Substitutions in a nanobody against a helix-turn-helix protein

The target was a helix-turn-helix domain-containing protein from Gammaproteobacteria.

Target sequence: MKKTLRYNYRLKPTAQQEAKLIEFGSYARGLWNFLLSENKRQYEVDKTFIFYNEMASKIKEIKKLPEFAWVKAFDSGASQQVARDLDTALKKGTSKTSHQHFPKFKISYRVKKQHNDSYRSVNNNNCIRIEKGAITLPKVGAVPIVLHRCLVSKIKTATF

Starting nanobody: QVQLVETGGGLVQPGGSLRLSCTASGFTFDLYAMHWVRQAPGKGLEWLSGIMPYGELTFYADSVKGRFTISRDNAKNTLYLQMNSLQPDDTAVYFCAKEQHPYIPGGNYYWGQGTQVTVSS

Computed backbone of the complex, before any changes:
């Protein structure tokens, strides 16, 4: 039987790294809202939804646009994870056997709300590592952590 | 370049209504959330309302909720604010504002010259 373990560690980021982590949290919310808007618009037109493969295509397309330069600056594993999370939420929210609600927009329009943002990065090709008391994260770098327990398995994702 | 031109202000009696318009140019209007902000005499800027790029969600400050309605017409590159039940303390210059980036908060707002709304007996 396969088990998934979750570990919580305290980070000691530099001010620059902390700003980047906060920024990436807001990017995850922005991308979720963009993909959900595209889904609602498509549904109004032809009563179909956009799922993961087409969402991934849309992310690839908007990265080329100057207005969406922030998407290109985002952790690419995290951007894929936003699409996967919304795909799951859409499938649950449209299932006739599920009592889950249709996914909602994520709201924040003041600095006070930004500290509640989070994002999840995916360990593709060993891009997330814990070495010498630090966790290395895509586009953030090596962030010191307070280790208080040993890891027993390979890191699959990290949530911030 | 970004241009936002507000119109529709004026003098109105307490309890009256006005509809403000904001015509946008110089950017792809339907990519950005838009906002209304006001500045009363001798006071700072007050955020009033916001709307997502396709109109899919609207937001209101408590001070105007239930009285003001934000909307947009993306075919006309125009943002609207319907203001009902106006009171003297709604007297201000009203500005429309554009977020700096599509779909993420923060950064600088861009705003127009404003339109004066005066509510007095």
């Amino acid at each position: 039987m396969k088990k998934t373990l979750r570990y919580n560690y305290r980070l000691k980021p530099t001010a620059q790294q902390e700003a980047k982590l906060i920024e990436f949290g807001s990017y995850a919310r922005g991308l979720w809202n963009f993909l959900l808007s595209e889904n609602k618009r498509q549904y109004e037109v032809d009563k179909t939804f956009i799922f993961y493969n087409e969402m991934a295509s849309k992310i690839k397309e908007i990265k080329k646009l100057p207005e969406f330069a922030w998407v290109k600056a985002f952790d690419s594993g995290a951007s894929q994870q936003v699409a996967r999370d919304l795909d799951t939420a859409l499938k649950k929210g449209t299932s006739k056997t599920s009592h889950q609600h249709f996914p909602k927009f994520k709201i924040s329009y003041r600095v006070k709300k930004q500290h509640n943002d989070s994002y999840r990065s995916v360990n593709n090709n060993n891009c997330i590592r814990i070495e010498k008391g630090a966790i290395t994260l895509p586009k953030v770098g090596a962030v010191p952590i307070v280790l208080h327990r040993c890891l027993v398995s390979k890191i699959k994702t990290a949530t911030f | 370049q970004v241009q936002l031109v507000e119109t529709g202000g004026g003098l109105v009696q307490p309890g009256g209504s006005l509809r403000l318009s904001c015509t946008a140019s110089g950017f792809t209007f339907d990519l950005y959330a838009m906002h209304w902000v006001r500045q009363a005499p001798g006071k700072g800027l007050e955020w009033l309302s916001g709307i997502m790029p396709y109109g899919e969600l609207t937001f209101y400050a408590d001070s105007v909720k239930g009285r003001f309605t934000i909307s947009r017409d993306n075919a006309k590159n125009t943002l609207y604010l319907q203001m009902n039940s106006l009171q003297p303390d709604d007297t201000a210059v009203y500005f429309c504002a554009k977020e700096q980036h599509p779909y993420i908060p923060g950064g600088n707002y861009y705003w127009g010259q404003g339109t004066q709304v005066t509510v007095s007996s």

Structures and binding changes alike were computed and scored by a model, not measured at the bench.

(1) Glu56→Asn replaced a CDR2 residue that hydrogen-bonded to target Ser37 and lay against target Phe105. Predicted affinity decreased. The variant could not be placed reliably, but the shorter, neutral side chain may have been unable to reach Ser37.

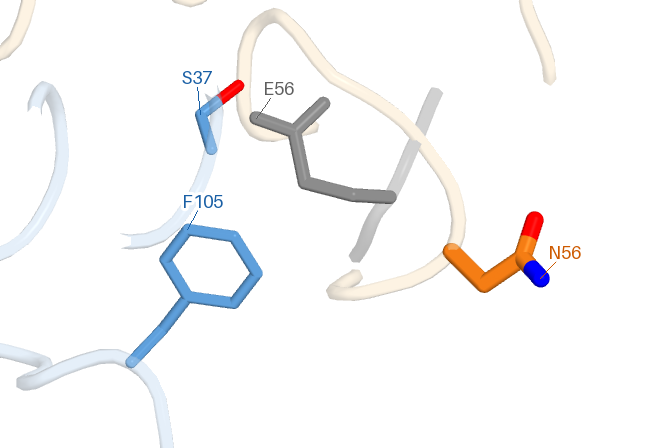
Glu56→Asn beside target Ser37 and Phe105, with the old side chain gray, the new one orange and target residues blue. In every panel, a dashed line is a polar contact in that particular model; the text follows the consensus of the predictions, so the two can differ.

(2) Gly106→Asp added a carboxylate at a CDR3 position with no lasting target contact. Predicted affinity was essentially unchanged, and glycine was kept. The aspartate found no steady partner either, which probably explained the lack of effect.

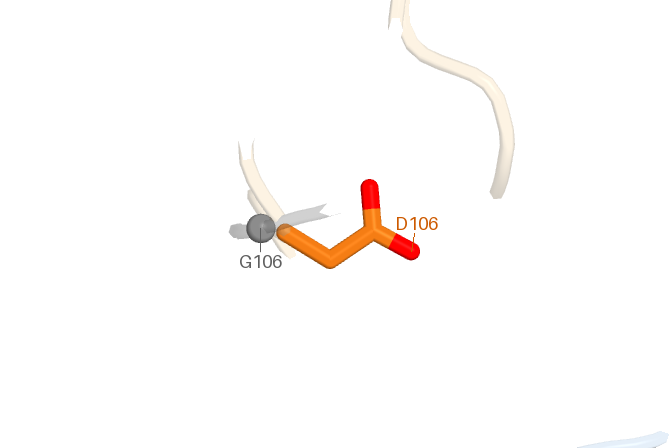
Gly106→Asp, with no target residue near enough to draw.

(3) Glu56→Asn + Ile104→Met altered both the partner of target Ser37 and a CDR3 residue resting on target Tyr27 and Trp70. The pair was inferior by the score and gave no dependable binding geometry. Asn56 had already been unfavorable alone, so the effect of methionine remained unknown.

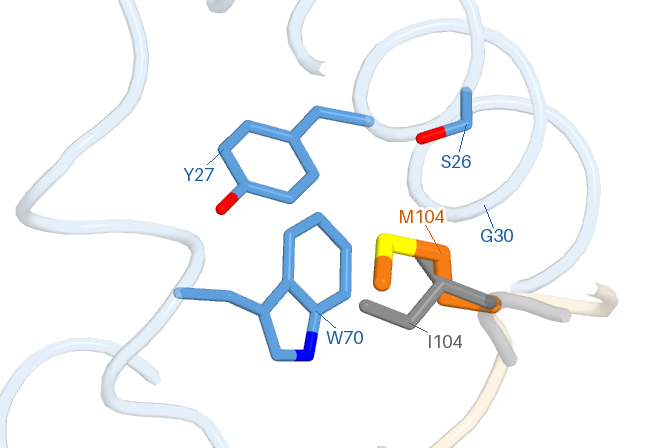
Ile104→Met among target Ser26, Tyr27, Gly30 and Trp70.

(4) Tyr103→Asp exchanged a CDR3 ring that touched target Gly30, Asn33, Phe34 and Phe68 and both contacted and hydrogen-bonded to Ser37. Predicted affinity decreased sharply. No trustworthy pose emerged; a small, charged group presumably could not cover this partly nonpolar surface and would be costly to bury.

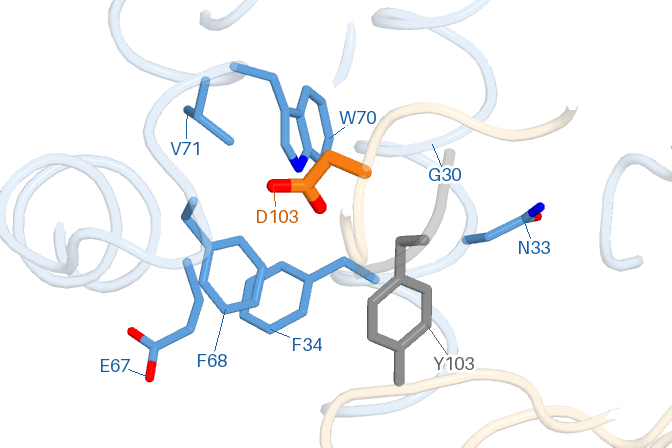
Tyr103→Asp overlaid on the baseline pose, near target Gly30, Asn33, Phe34 and Phe68.

(5) Pro102→Arg + Ile104→Leu changed two CDR3 residues. The proline sat against target Glu67 and Phe68, its backbone hydrogen-bonded to Trp70, while the isoleucine met target Tyr27 and Trp70. The variant scored as inferior to the baseline. Its placement was uncertain, and either substitution could have spoiled the fit around these aromatic rings.

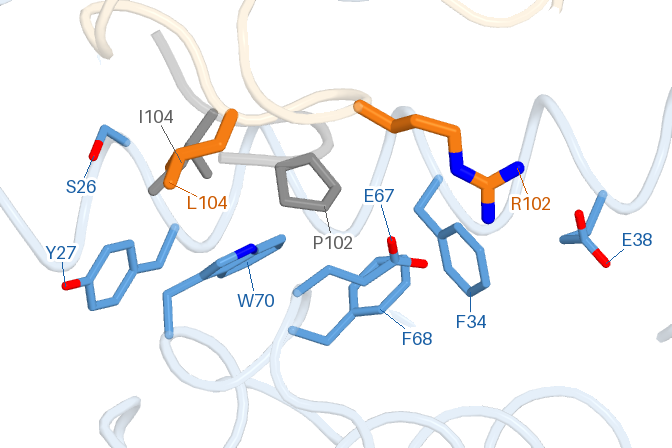
Pro102→Arg + Ile104→Leu near target Tyr27, Glu67, Phe68 and Trp70.

(6) Pro102→Leu changed only the proline facing target Glu67, Phe68 and Trp70. A decrease in predicted affinity followed, with no reliable pose. Leucine is also nonpolar, which suggested that proline's compact shape or its restraint on the backbone mattered.

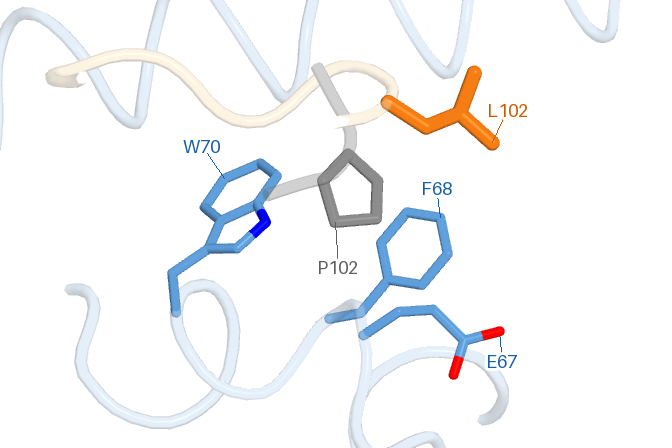
Pro102→Leu beside target Glu67, Phe68 and Trp70.

(7) His101→Arg lengthened a CDR3 side chain that only grazed target Trp70. Predicted affinity increased greatly, and this variant became the baseline. The arginine packed against Trp70 and hydrogen-bonded to target Tyr27. Reach was the likely reason, since arginine carries a flat, positively charged hydrogen-bond donor, well suited to aromatic neighbors, at the end of a long chain.

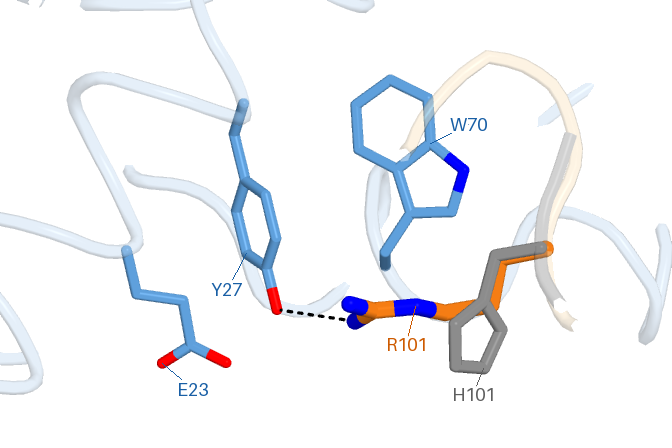
His101→Arg with target Glu23, Tyr27 and Trp70.

(8) Tyr32→Phe + Glu56→Asp removed the hydroxyl from a CDR1 residue that brushed target Glu67 and shortened the acid contacting target Ser37 and Phe105. By the score, the result was far inferior to the Arg101 baseline. The complex was too uncertain to interpret. Aspartate may have kept the charge without the necessary length, but the two effects could not be separated.

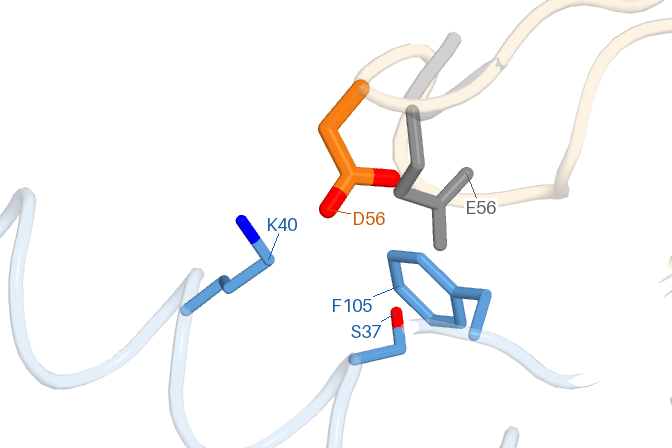
Glu56→Asp near target Ser37, Lys40 and Phe105.

(9) Tyr54→Asn replaced a CDR2 ring lying against target Arg41. The decrease in predicted affinity was large. Although no clear pose was obtained, asparagine probably lacked the broad aromatic face that makes tyrosine a good partner for arginine.

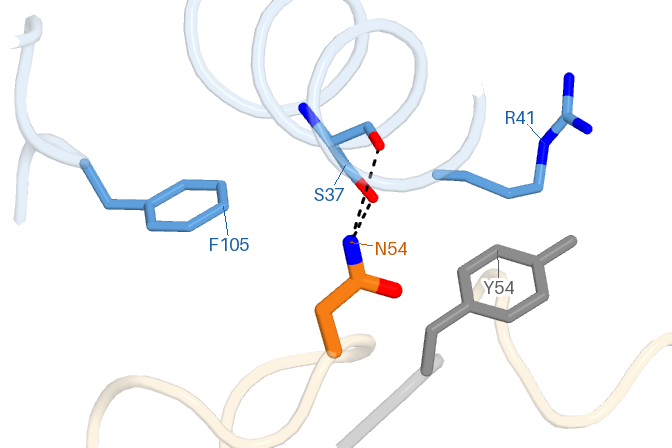
Tyr54→Asn with target Ser37, Arg41 and Phe105.

(10) Phe59→Tyr + Pro102→Asn modified a CDR2 ring touching target Ile107 and Tyr109, along with the proline beside target Glu67, Phe68 and Trp70. Predicted affinity decreased steeply. Tyr59 retained only Ile107. Asn102 touched Phe68 and hydrogen-bonded to Trp70 and the Glu67 backbone, and binder Thr28 also bonded to Glu67. However, binder Arg101 lost its packing against Trp70, and binder Tyr103 lost its hold on target Ser37. New hydrogen bonds apparently did not make up for a disturbed CDR3. Proline's removal was the likelier cause, given variant 6, though it was not isolated here.

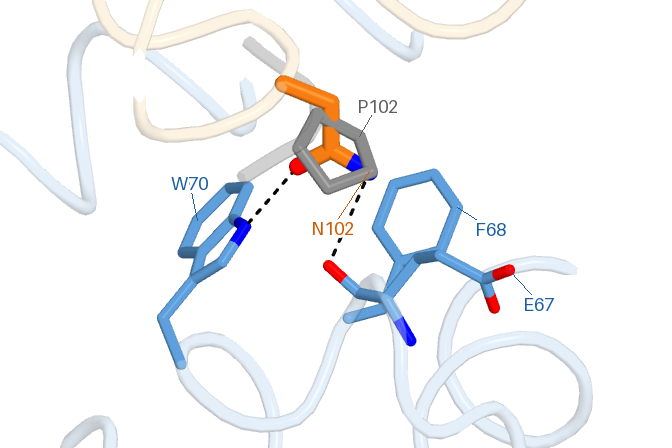
Pro102→Asn beside target Glu67, Phe68 and Trp70.

(11) Pro102→Leu again replaced the proline at target Glu67, Phe68 and Trp70, now with Arg101 as its neighbor. It proved far inferior by the score and could not be positioned with confidence. The arginine seemed not to have relieved the need for proline.

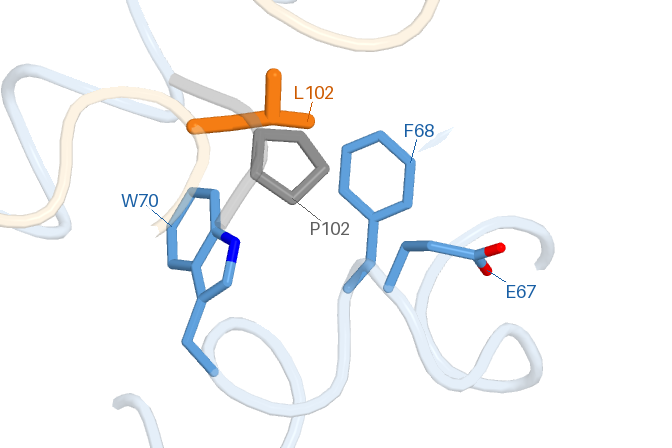
Pro102→Leu in the Arg101 background, with target Glu67, Phe68 and Trp70.

(12) Glu56→Asn revisited the contact with target Ser37 and Phe105 on the current baseline. Predicted affinity decreased greatly. The asparagine made no bond to Ser37 and only skimmed target Lys40 and Phe105. Binder Met52 and Leu57 also lost contact with target Phe105 and Ile107, respectively, suggesting that glutamate helped seat the surrounding CDR2.

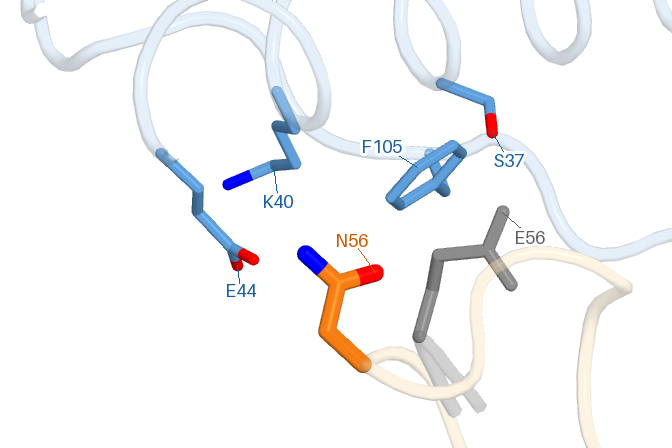
Glu56→Asn near target Ser37, Lys40, Glu44 and Phe105.

(13) Leu57→Thr + Tyr103→Val put smaller, β-branched residues in place of the leucine on target Phe105 and Ile107 and the tyrosine spanning the target helix from Gly30 to Ser37. The score placed this variant far below the baseline. No dependable structure resulted, and lost packing at either site could have been responsible.

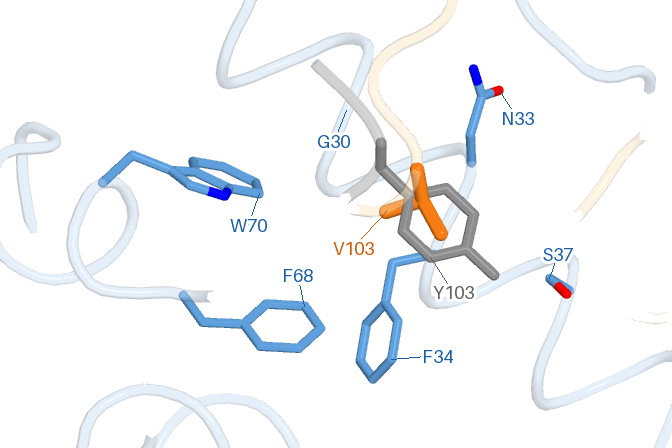
Tyr103→Val among target Gly30, Asn33, Phe34, Ser37 and Phe68.

(14) Pro102→Met introduced a long, flexible side chain where the ring met target Glu67 and Phe68. Predicted affinity showed a large decrease, and the pose was unresolved. As with leucine, nonpolar character seemed insufficient without proline's constraint on the loop.

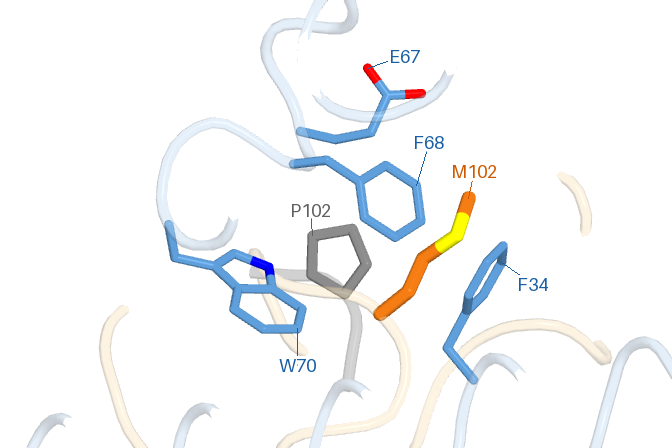
Pro102→Met with target Phe34, Glu67, Phe68 and Trp70.

(15) Pro105→Leu replaced another CDR3 proline, which in the baseline made only glancing contact with target Arg29. Predicted affinity increased, and Leu105 joined Arg101 in the baseline. The pose shifted, with leucine resting on target Ile107 and forming a backbone-to-backbone hydrogen bond with target Ser108. The backbones of binder Tyr103 and Ile104 gained bonds to target Asn33 and Arg29, respectively. In exchange, binder Leu57 left Ile107, and binder Pro102 and Tyr103 lost their bonds to target Trp70 and Ser37. Leucine plausibly helped through added nonpolar reach and a backbone NH, which proline lacks.

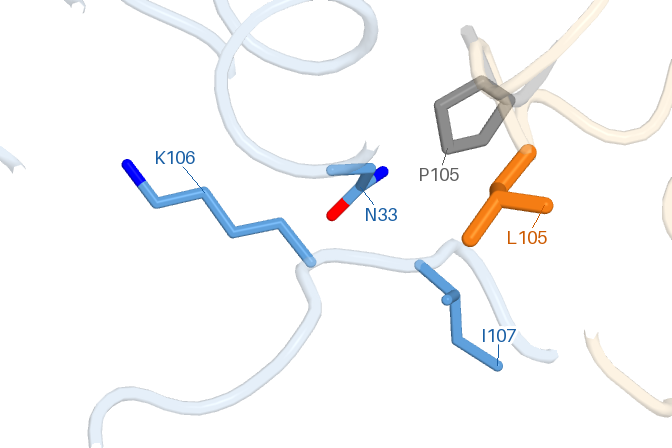
Pro105→Leu near target Asn33, Lys106 and Ile107, with the previous binder overlaid on the new pose.

(16) Phe59→Tyr + Gly106→Asp changed the ring touching target Ile107 and a glycine that now grazed target Arg29 and Ser108. The variant was superior by the score, and both substitutions were carried forward. Tyr59 contacted target Ile107 and Tyr109, and Asp106 met target Lys113. Binder Trp47 gained contact with target Arg110, while the backbones of binder Pro102 and Leu105 bonded to target Trp70 and His115. The bonds from binder Arg101 to target Tyr27 and from Leu105 to target Ser108 disappeared. Broader aromatic packing or attraction to the lysine may have helped, but neither substitution was tested alone on this baseline.

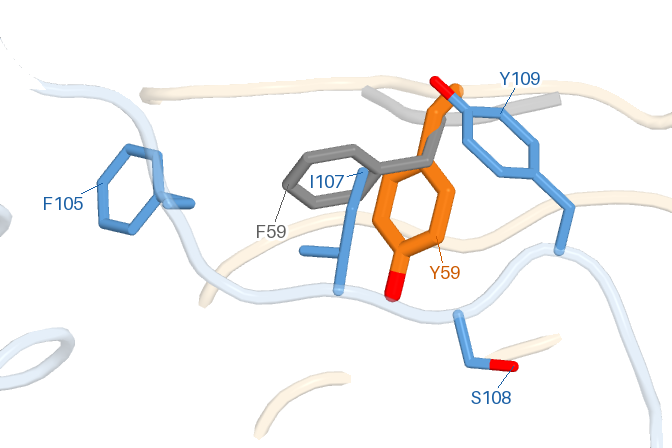
Phe59→Tyr with target Phe105, Ile107, Ser108 and Tyr109.

(17) Leu105→Pro restored proline where leucine touched target Ile107 and bonded through its backbone to target His115. Predicted affinity decreased. Proline only brushed target Arg29. Binder Arg101 and Tyr103 regained their bonds to target Tyr27 and Ser37, but the CDR3 backbone bonds to target Asn33 and Arg29 were lost, as was binder Glu56's contact with target Lys40. This supported the idea that leucine favored a better-fitting loop arrangement.

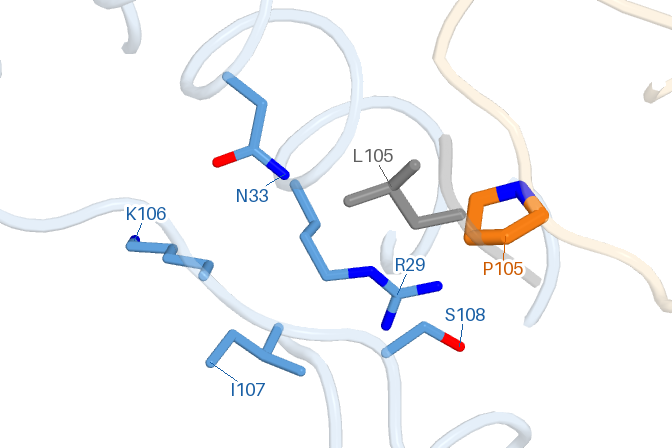
Leu105→Pro near target Arg29, Asn33, Ile107 and Ser108.

(18) Tyr59→Phe + Leu105→Pro reverted the tyrosine on target Ile107 and Tyr109 together with the leucine on target Ile107 and His115. The combination was inferior by the score, so the baseline stood. Phe59 kept only Ile107, and proline scarcely reached target Arg29. The bonds to target Tyr27 and Ser37 returned, but binder Trp47, Glu56 and Tyr103 lost interactions with target Tyr109, Lys40 and Asn33, respectively. Proline alone could have accounted for the decrease, leaving the value of the Tyr59 hydroxyl unsettled.

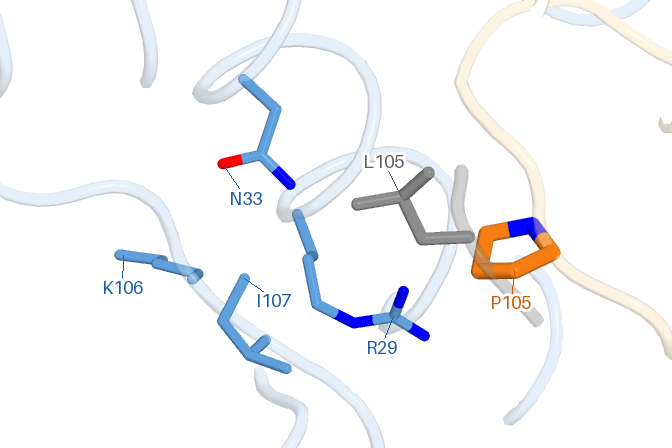
Leu105→Pro in the double variant, with target Arg29, Asn33, Lys106 and Ile107.

The best design overall was variant 16, carrying Phe59→Tyr + His101→Arg + Pro105→Leu + Gly106→Asp. Its predicted affinity was far higher than that of the start, and its interface was modelled with confidence.

Final nanobody: QVQLVETGGGLVQPGGSLRLSCTASGFTFDLYAMHWVRQAPGKGLEWLSGIMPYGELTYYADSVKGRFTISRDNAKNTLYLQMNSLQPDDTAVYFCAKEQRPYILDGNYYWGQGTQVTVSS

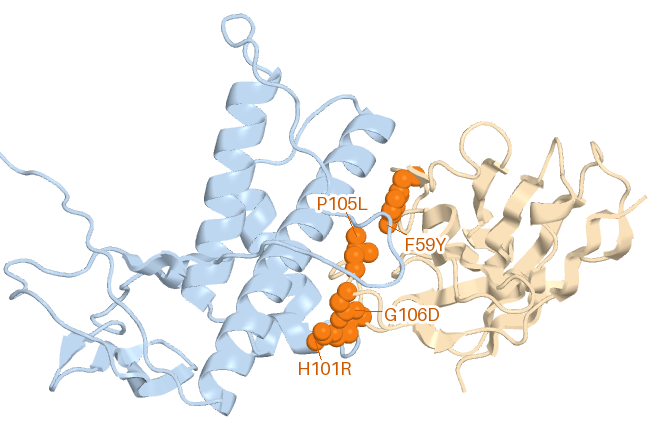
The final complex, with the target pale blue, the binder pale orange and side chains that differ from the start as orange spheres.

The predictions favored a CDR3 fitted closely to the target's aromatic helical surface. Position 101 suited a long cation: in the final model, arginine lay against target Trp70 and formed a salt bridge with target Glu23. Position 102 called for proline beside target Glu67 and Phe68, and 103 for a large aromatic residue across the target helix from Gly30 to Ser37. Binder Ile104 covered target Tyr27 and Trp70, although it was never varied alone. At 105, leucine was preferred to proline, adding contact with target Ile107 and backbone hydrogen bonding.

In CDR2, the predictions favored Tyr54 against target Arg41 and the full length of Glu56 reaching target Ser37, with the nonpolar Met52 and Leu57 covering target Phe105. Binder Tyr59 and Asp106 were favorable as a pair and, with framework Trp47, engaged the target loop from Ile107 to Lys113. The changes to avoid, by these predictions, were replacing binder Pro102, shrinking the rings at 54 or 103, shortening the side chain at 56 and returning proline to 105.